# Reshaping a minibinder for a Paenibacillus CDI immunity protein

The binder covered a patch of loops and strand beside a helix on its target, a CDI immunity protein domain-containing protein from Paenibacillus. This surface mixed aromatic and aliphatic side chains with charged groups and exposed backbone. All structures and outcomes described here came from a structural model, so they are plausible predictions that have not been checked by experiment.

Target sequence, possibly one domain of the protein: MNDNIQVVNKERKEWIINQLFLSMGFLDLDTRRPFRMLSEFQFESGNNICGSEFIGCALSAYYTPDEDYYIGENKVSISYDITNEEVIMEEQEFYPYVEQYSMEYVKNNPDFKDEVEECLRNIKKRFKVE

Starting minibinder, 90 residues: SKSKIEKLENKKVESKLLWLDMLLGEVKDGRVPPGSDNFYKFVDKVIDDETIKEIVGEDPDELDVDEYIEVKEELLEELMEEIEERKENQ

A model of the two together, with the target as the first chain:
Amino acid sequence: MNDNIQVVNKERKEWIINQLFLSMGFLDLDTRRPFRMLSEFQFESGNNICGSEFIGCALSAYYTPDEDYYIGENKVSISYDITNEEVIMEEQEFYPYVEQYSMEYVKNNPDFKDEVEECLRNIKKRFKVE
Amino acid sequence: SKSKIEKLENKKVESKLLWLDMLLGEVKDGRVPPGSDNFYKFVDKVIDDETIKEIVGEDPDELDVDEYIEVKEELLEELMEEIEERKENQ
């Protein structure tokens, strides 16, 4: 049984999303840590999951549909384990956040621009944003 | 005055301070009741068996229950004091 509290408040949801991207290093200098998300989410063959000790992110492809905690097709789940809160959204809804934080990452780490943009093109195609 | 923290690797101390500060913030905001099952689950993530082993220099299974609890509680107190000191110096 999944005892997680689903987050419905917009402000709390965005705070949790922000914590995910902070934990993955998107606002840091001289790190490749964001590629733990960007590389894994490009293709369905990736791990389809990323995170840190207290906040995790999983795409629908990480689950099989017959699992008790399957979140549905084309979804992403962000788990904030300190409070047992969970944010669930469509992959299409999640993409603008990935793009926003990736642009900040490139701003602070311009040498990675081409590699990040390639990942974003693949993620955008995968999440069916268009 | 923080003898247990000094036995730990610096990067592990920084991670533990971050995780504990986040937990304490959720307690202050009322999302995690102090003394709840969820509170202790995250304290146990912050102060795990490997952390205790690093402090005492031997397998935690060889400590009696009272010694294990004492080491854990004292480290928790040291970490909380360090968090408070850093906030006062901001």

On the binder's first helix, Trp19 lay against target Glu53 and Phe54, and Met22 against target Ile82. Binder Glu26 formed a salt bridge with target Arg12 and a hydrogen bond to target Tyr80. In the following loop, Arg31 and Val32 both met target Thr83. On the second helix, Asn38 hydrogen-bonded to the backbone of target Ile82, while Phe42 covered target Phe54 and Ile82.

Each variant was made from the current lead and compared with it, beginning with this design. All changes were to the binder.

## Leucine 23 to methionine, valine 32 to threonine, asparagine 38 to glutamine

These changes were predicted to weaken binding. All three original residues lay by target Ile82, although Leu23 only grazed it. Threonine put a hydroxyl where Val32 had offered a nonpolar surface, a possible cost, but the variant could not be placed reliably and no single change could be blamed.

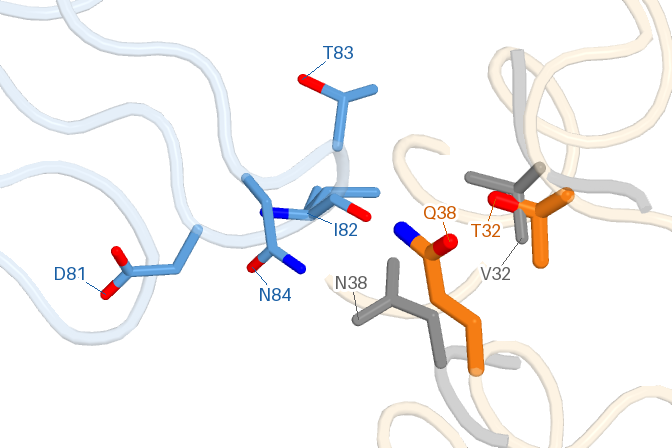
Asparagine 38 to glutamine and valine 32 to threonine on the earlier pose near target Ile82 and Thr83, with old side chains gray, new ones orange and target residues blue. In every panel, a dashed line is a polar contact in that particular model; the text goes by what most predictions agree on, which may be fewer bonds.

## Glutamate 26 to proline, asparagine 38 to glutamine

The calculation disfavored this pair and found no dependable binding position. Proline removed the carboxylate that had engaged target Arg12 and Tyr80. Lacking a backbone amide hydrogen, it may also have distorted the first helix.

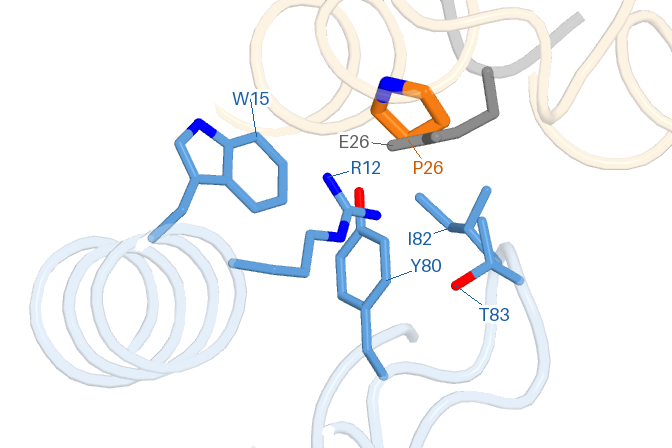
Glutamate 26 to proline, with target Arg12, Tyr80 and Ile82.

## Tryptophan 19 to phenylalanine, arginine 31 to tyrosine

The result was a predicted loss. Phenylalanine offered a smaller ring to target Glu53 and Phe54, while tyrosine replaced a flexible, positive side chain near target Arg12 with a bulky ring. Any relief of charge repulsion was apparently insufficient, though the new contacts remained uncertain.

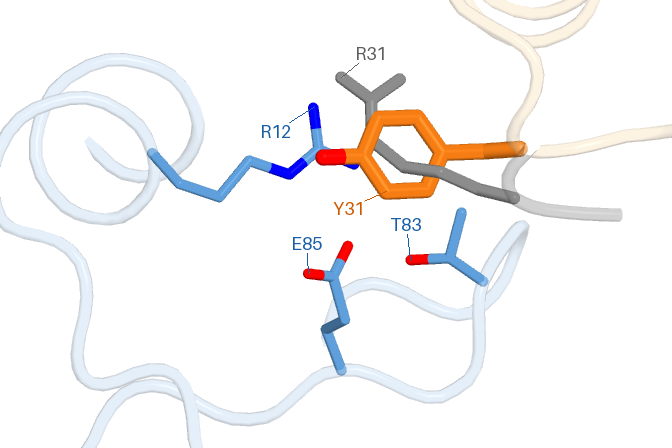
Arginine 31 to tyrosine beside target Arg12, Thr83 and Glu85.

## Tryptophan 19 to methionine, arginine 31 to aspartate

Predicted binding was essentially unchanged, and the starting design remained the current lead. Met19 kept the contacts with target Glu53 and Phe54. Asp31 removed the like charge beside target Arg12 but scarcely reached target Thr83.

Elsewhere, binder Leu18 met target Leu22 and Ser23, and binder Lys11 bonded to the backbone of target Asp30. These gains may have been offset as binder Met22 and Val32 left target Ile82.

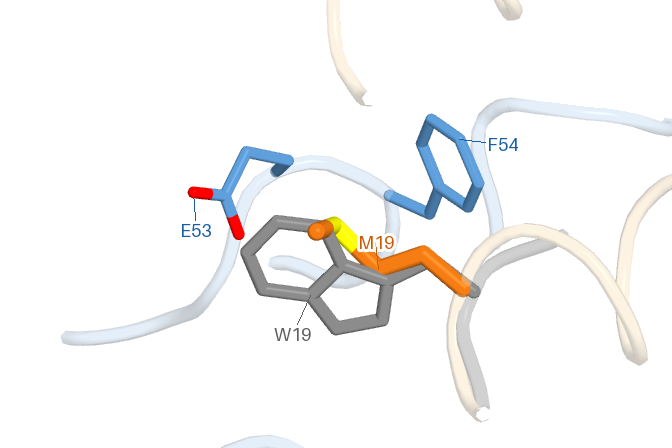
Tryptophan 19 to methionine near target Glu53 and Phe54, with the old binder laid onto the new pose.

## Asparagine 38 to glutamine, valine 46 to isoleucine

The modelled interface improved, and both changes entered the current lead. On the second helix, Gln38 preserved the hydrogen bond to the backbone of target Ile82. Ile46 reached target Phe54, whereas valine had made no steady contact, so one extra carbon plausibly extended the nonpolar packing. Binder Leu18 also met target Ser23, while binder Met22 and Val32 lost contact with target Ile82. Neither change was tested alone.

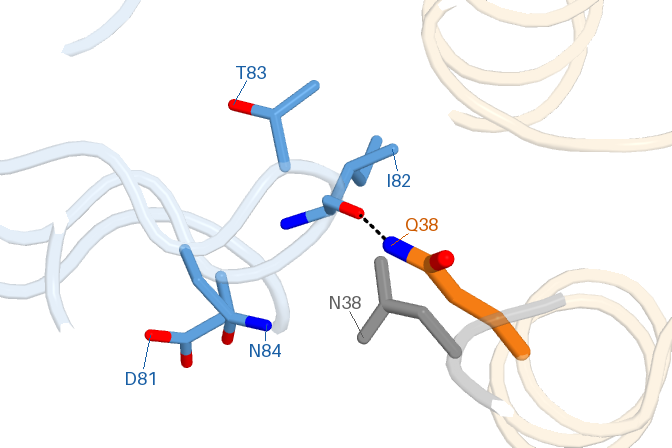
Asparagine 38 to glutamine alongside target Asp81 through Asn84.

## Tryptophan 19 to lysine, methionine 22 to phenylalanine, arginine 31 to methionine

A large predicted loss followed. In the current lead, Trp19 had rested on target Phe54, Met22 on target Ile55 and Tyr80, and Arg31 on target Arg12 and Thr83. A rigid ring may have fitted poorly where methionine could bend, but without a trustworthy complex the cause stayed open.

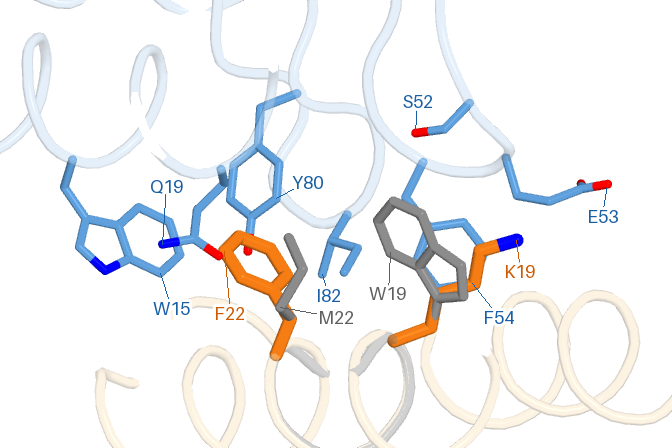
Methionine 22 to phenylalanine and tryptophan 19 to lysine on the earlier pose, near target Trp15, Phe54 and Tyr80.

## Leucine 23 to valine, isoleucine 46 to asparagine

This variant was strongly disfavored by the calculation and had no convincing placement. Leu23 had touched target Ile82, and Ile46 target Phe54. Valine is shorter and less suited to helices, and asparagine is polar, so both hydrophobic contacts probably suffered.

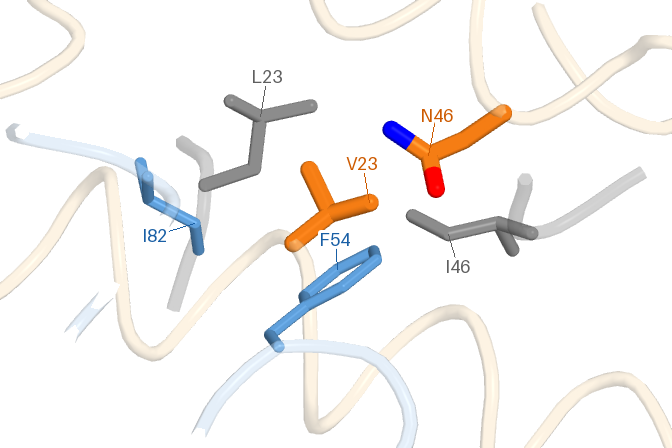
Leucine 23 to valine and isoleucine 46 to asparagine on the earlier pose, with target Phe54 and Ile82.

## Methionine 22 to aspartate, isoleucine 46 to tyrosine

The modelled interface deteriorated sharply, leaving the binder's position unresolved. Aspartate would have brought a charge against target Ile55 and Tyr80, where shedding water is likely to be costly. Tyrosine may have been too large for the space beside target Phe54.

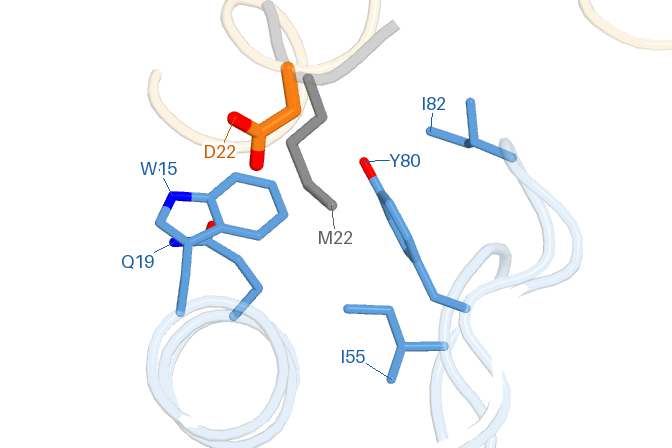
Methionine 22 to aspartate on the earlier pose, near target Trp15, Ile55 and Tyr80.

## Glutamate 26 to lysine, isoleucine 46 to alanine

Together these were computed to be highly unfavorable. Lysine reversed the charge that had paired with target Arg12, and alanine was probably too short to reach target Phe54. Both explanations rested on the old contacts, since no reliable new arrangement emerged.

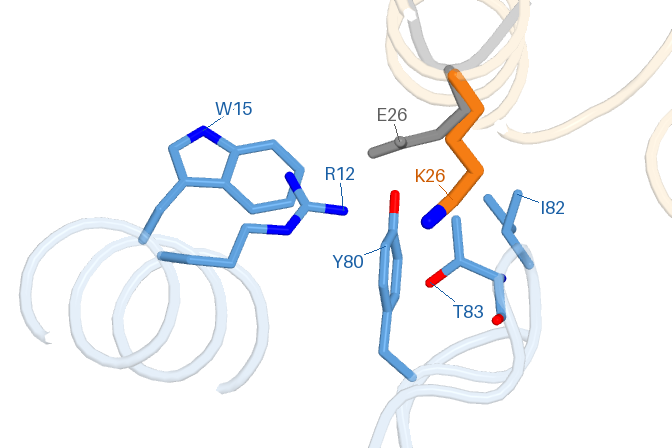
Glutamate 26 to lysine on the earlier pose, with target Arg12 and Tyr80.

## Tryptophan 19 to lysine, valine 71 to isoleucine

The calculation favored this variant, which became the current lead. Lys19 lay against target Phe54 as tryptophan had, presumably through its hydrocarbon stem. Position 71, on the fourth helix, had no steady target contact before or after. The contacts did not explain the gain, but the result suggested that Lys19 alone had not caused the earlier loss with Phe22 and Met31.

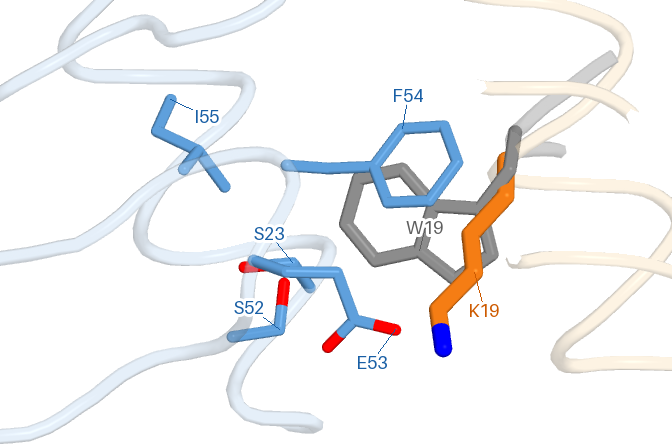
Tryptophan 19 to lysine beside target Glu53, Phe54 and Ile55.

## Glutamate 26 to aspartate, isoleucine 46 to leucine

These changes were predicted to weaken binding, conservative though they were. Asp26 retained the salt bridge to target Arg12 and the hydrogen bond to target Tyr80. Leu46, however, only brushed target Phe54, and binder Lys45 lost that ring, although binder Lys19 gained target Glu53. Thinner coverage of the ring was a plausible cause, but a cost from the shorter acid could not be excluded.

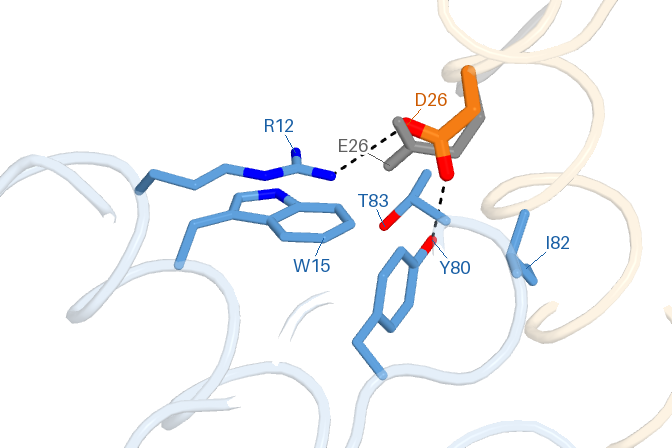
Glutamate 26 to aspartate, with target Arg12, Tyr80 and Thr83.

## Arginine 31 to glutamate, phenylalanine 42 to valine

This pair brought a steep predicted loss and no credible bound arrangement. Glutamate might have complemented target Arg12, but valine removed a ring that had spanned target Phe54, Asp81 and Ile82. The lost packing, along with valine's poor fit to helices, may have outweighed any charge benefit.

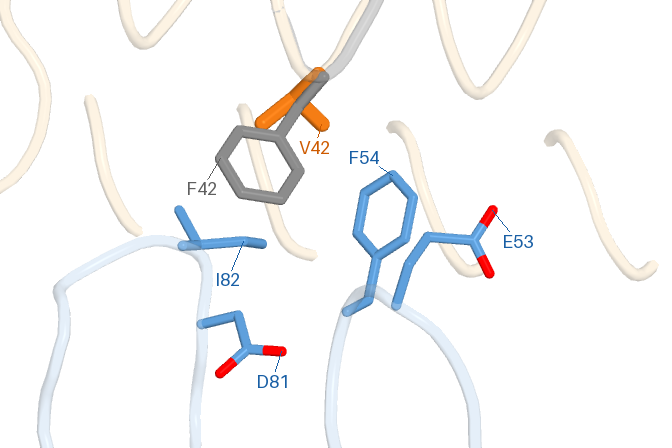
Phenylalanine 42 to valine on the earlier pose, near target Phe54, Asp81 and Ile82.

## Leucine 23 to histidine, phenylalanine 42 to leucine

The variant was computed to be unfavorable, and the binder shifted. His23 exchanged leucine's contact with target Ile82 for target Phe54 and Tyr80, hydrogen-bonding to the latter. Leu42 kept target Phe54 and Ile82 but lost Asp81. Despite some new packing nearby, binder Glu26 lost its bond to target Tyr80 and binder Met22 left that ring, so the new interactions may have displaced more useful ones.

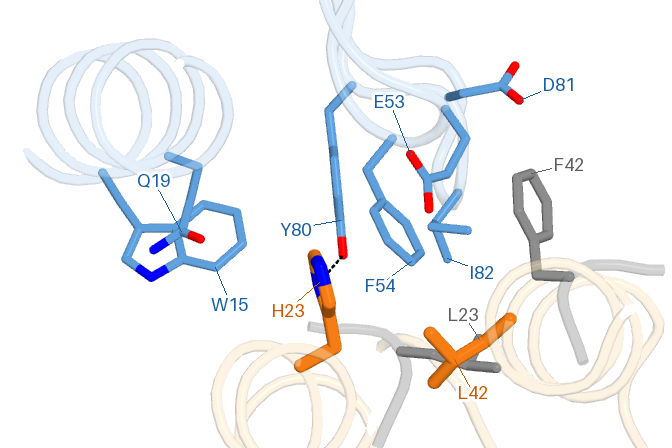
Phenylalanine 42 to leucine and leucine 23 to histidine among target Phe54, Tyr80 and Ile82.

## Leucine 23 to alanine, glutamate 26 to glycine

Binding was predicted to weaken greatly, and the model settled on no clear position. The changes cut back side chains that had covered target Ile82 and removed the acid facing target Arg12. Glycine may also have loosened the first helix.

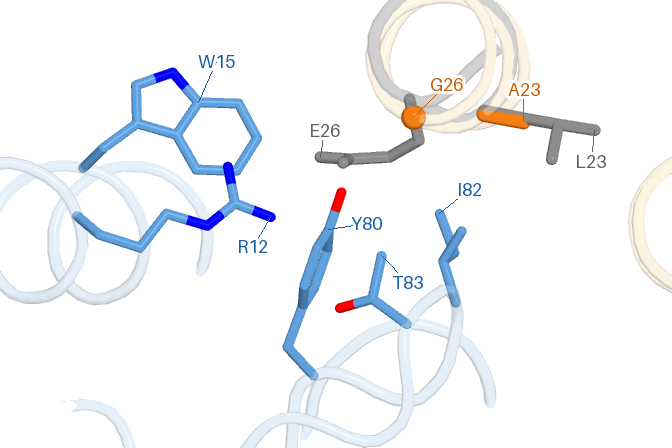
Glutamate 26 to glycine and leucine 23 to alanine on the earlier pose, with target Arg12, Tyr80 and Ile82.

## Lysine 4 to tyrosine, lysine 19 to tryptophan, phenylalanine 42 to glutamine

The outcome was a predicted gain, and all three changes were carried forward. The restored Trp19 touched target Glu53 and Ile82 as well as Phe54. Gln42 gave up target Phe54 but stayed against target Ile82 and hydrogen-bonded to the backbone of target Asp81, which phenylalanine's side chain could not do. Position 4 remained without steady target contact.

Binder Gln38 added bonds to target Asn84 and the backbone of target Asp81. Meanwhile, target Phe54 gained binder Met22 and lost binder Lys45 and Ile46. The two amides probably suited the exposed loop backbone, though their effect could not be separated from that of tryptophan.

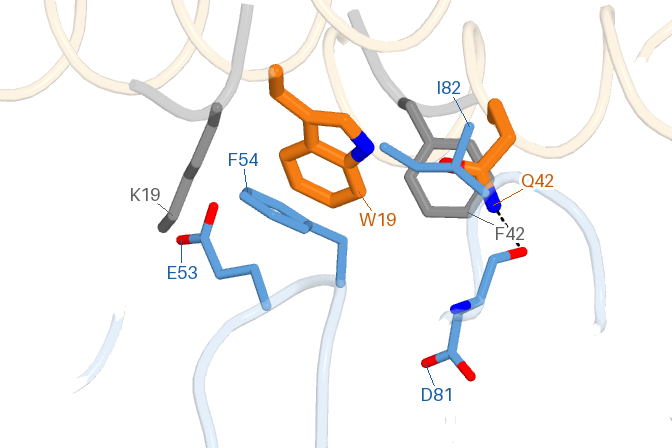
Phenylalanine 42 to glutamine and lysine 19 to tryptophan, with target Glu53, Phe54, Asp81 and Ile82.

## Leucine 18 to phenylalanine, isoleucine 55 to valine

This pair was predicted to strengthen binding and joined the current lead. Leu18 had only skimmed target Phe54, whereas Phe18 rested on target Leu22, plausibly extending hydrophobic coverage onto the target's helix. Binder position 55, on the third helix, made no lasting contact in either form.

Nearby, binder Trp19 traded target Glu53 for target Ile55, and binder Met22 moved from target Phe54 to target Trp15. Binder Lys45 gained a hydrogen bond to the backbone of target Glu53.

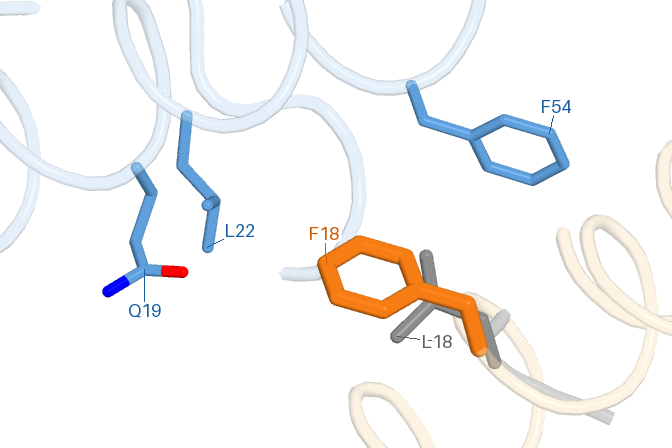
Leucine 18 to phenylalanine near target Gln19, Leu22 and Phe54.

## Glutamate 26 to tryptophan, isoleucine 46 to phenylalanine

The calculation heavily disfavored these changes and yielded no dependable complex. Tryptophan could not replace the salt bridge to target Arg12. Ile46 was again touching target Phe54 in the current lead, and larger rings at both binder positions may have crowded the interface.

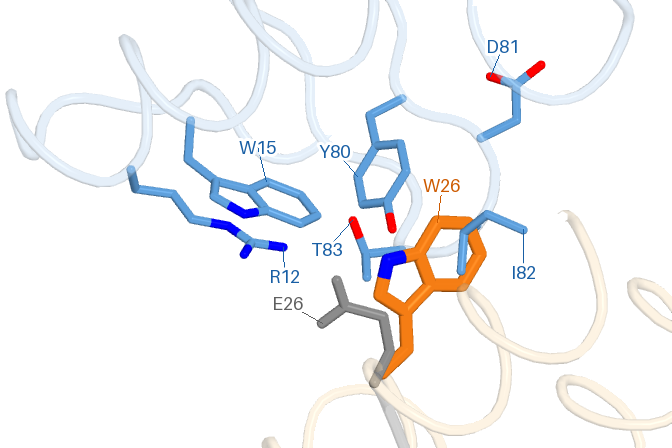
Glutamate 26 to tryptophan among target Arg12, Trp15, Tyr80 and Ile82.

## Leucine 23 to glycine, glutamate 26 to proline, lysine 45 to arginine

The modelled interface deteriorated severely. Glycine and proline removed side chains facing target Ile82 and Arg12 and probably disrupted the first helix. Lys45 had lain against target Glu53 and Phe54 and formed a salt bridge with target Asp81. Arginine kept the charge, but with the binder's placement uncertain, its own effect could not be read.

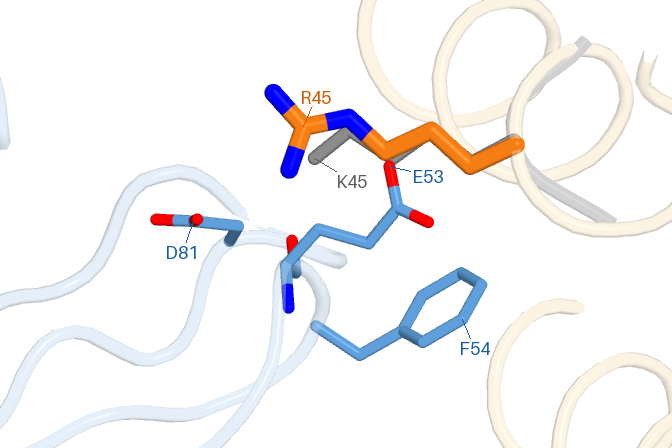
Lysine 45 to arginine on the earlier pose, with target Glu53, Phe54 and Asp81.

## The final design

The best design overall was the variant that introduced leucine 18 to phenylalanine and isoleucine 55 to valine. It also carried Tyr4, Gln38, Gln42, Ile46 and Ile71, with the original Trp19 restored. Its interface was modelled with confidence and represented a large predicted gain over the start.

Final sequence: SKSYIEKLENKKVESKLFWLDMLLGEVKDGRVPPGSDQFYKQVDKIIDDETIKEVVGEDPDELDVDEYIEIKEELLEELMEEIEERKENQ

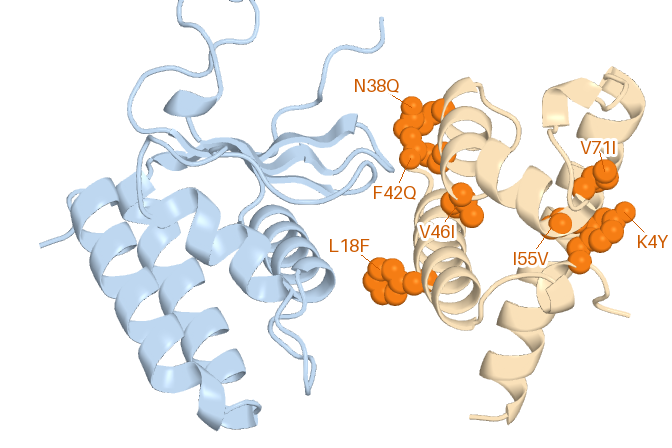
The whole final complex, with the target pale blue, the binder pale orange and side chains that differ from the start as orange spheres.

## What this target wants from a binder

The predictions favored an acid at binder position 26, facing target Arg12 and Tyr80. Every variant that replaced Glu26 fared worse, though each carried other changes too. The rest of that helix face was nonpolar: Phe18 on target Leu22, Trp19 across target Phe54, Ile55 and Ile82, flexible Met22 against target Trp15 and Tyr80, and Leu23 on target Ile82. Position 19 appeared relatively tolerant, accepting methionine or lysine in some combinations.

On the second helix, the favored combination placed glutamines at 38 and 42 to hydrogen-bond with the target's loop backbone, lysine at 45 beside target Asp81, and isoleucine at 46 against target Phe54. The changes at binder positions 4, 55 and 71 had no demonstrated role of their own.

The predictions argued against glycine or proline in the first helix, charge reversal at 26, an acid or rigid ring at 22, shorter side chains at 23, smaller aliphatic residues at 42, and small, polar or aromatic replacements at 46. All of these were inferences from changes made in combination.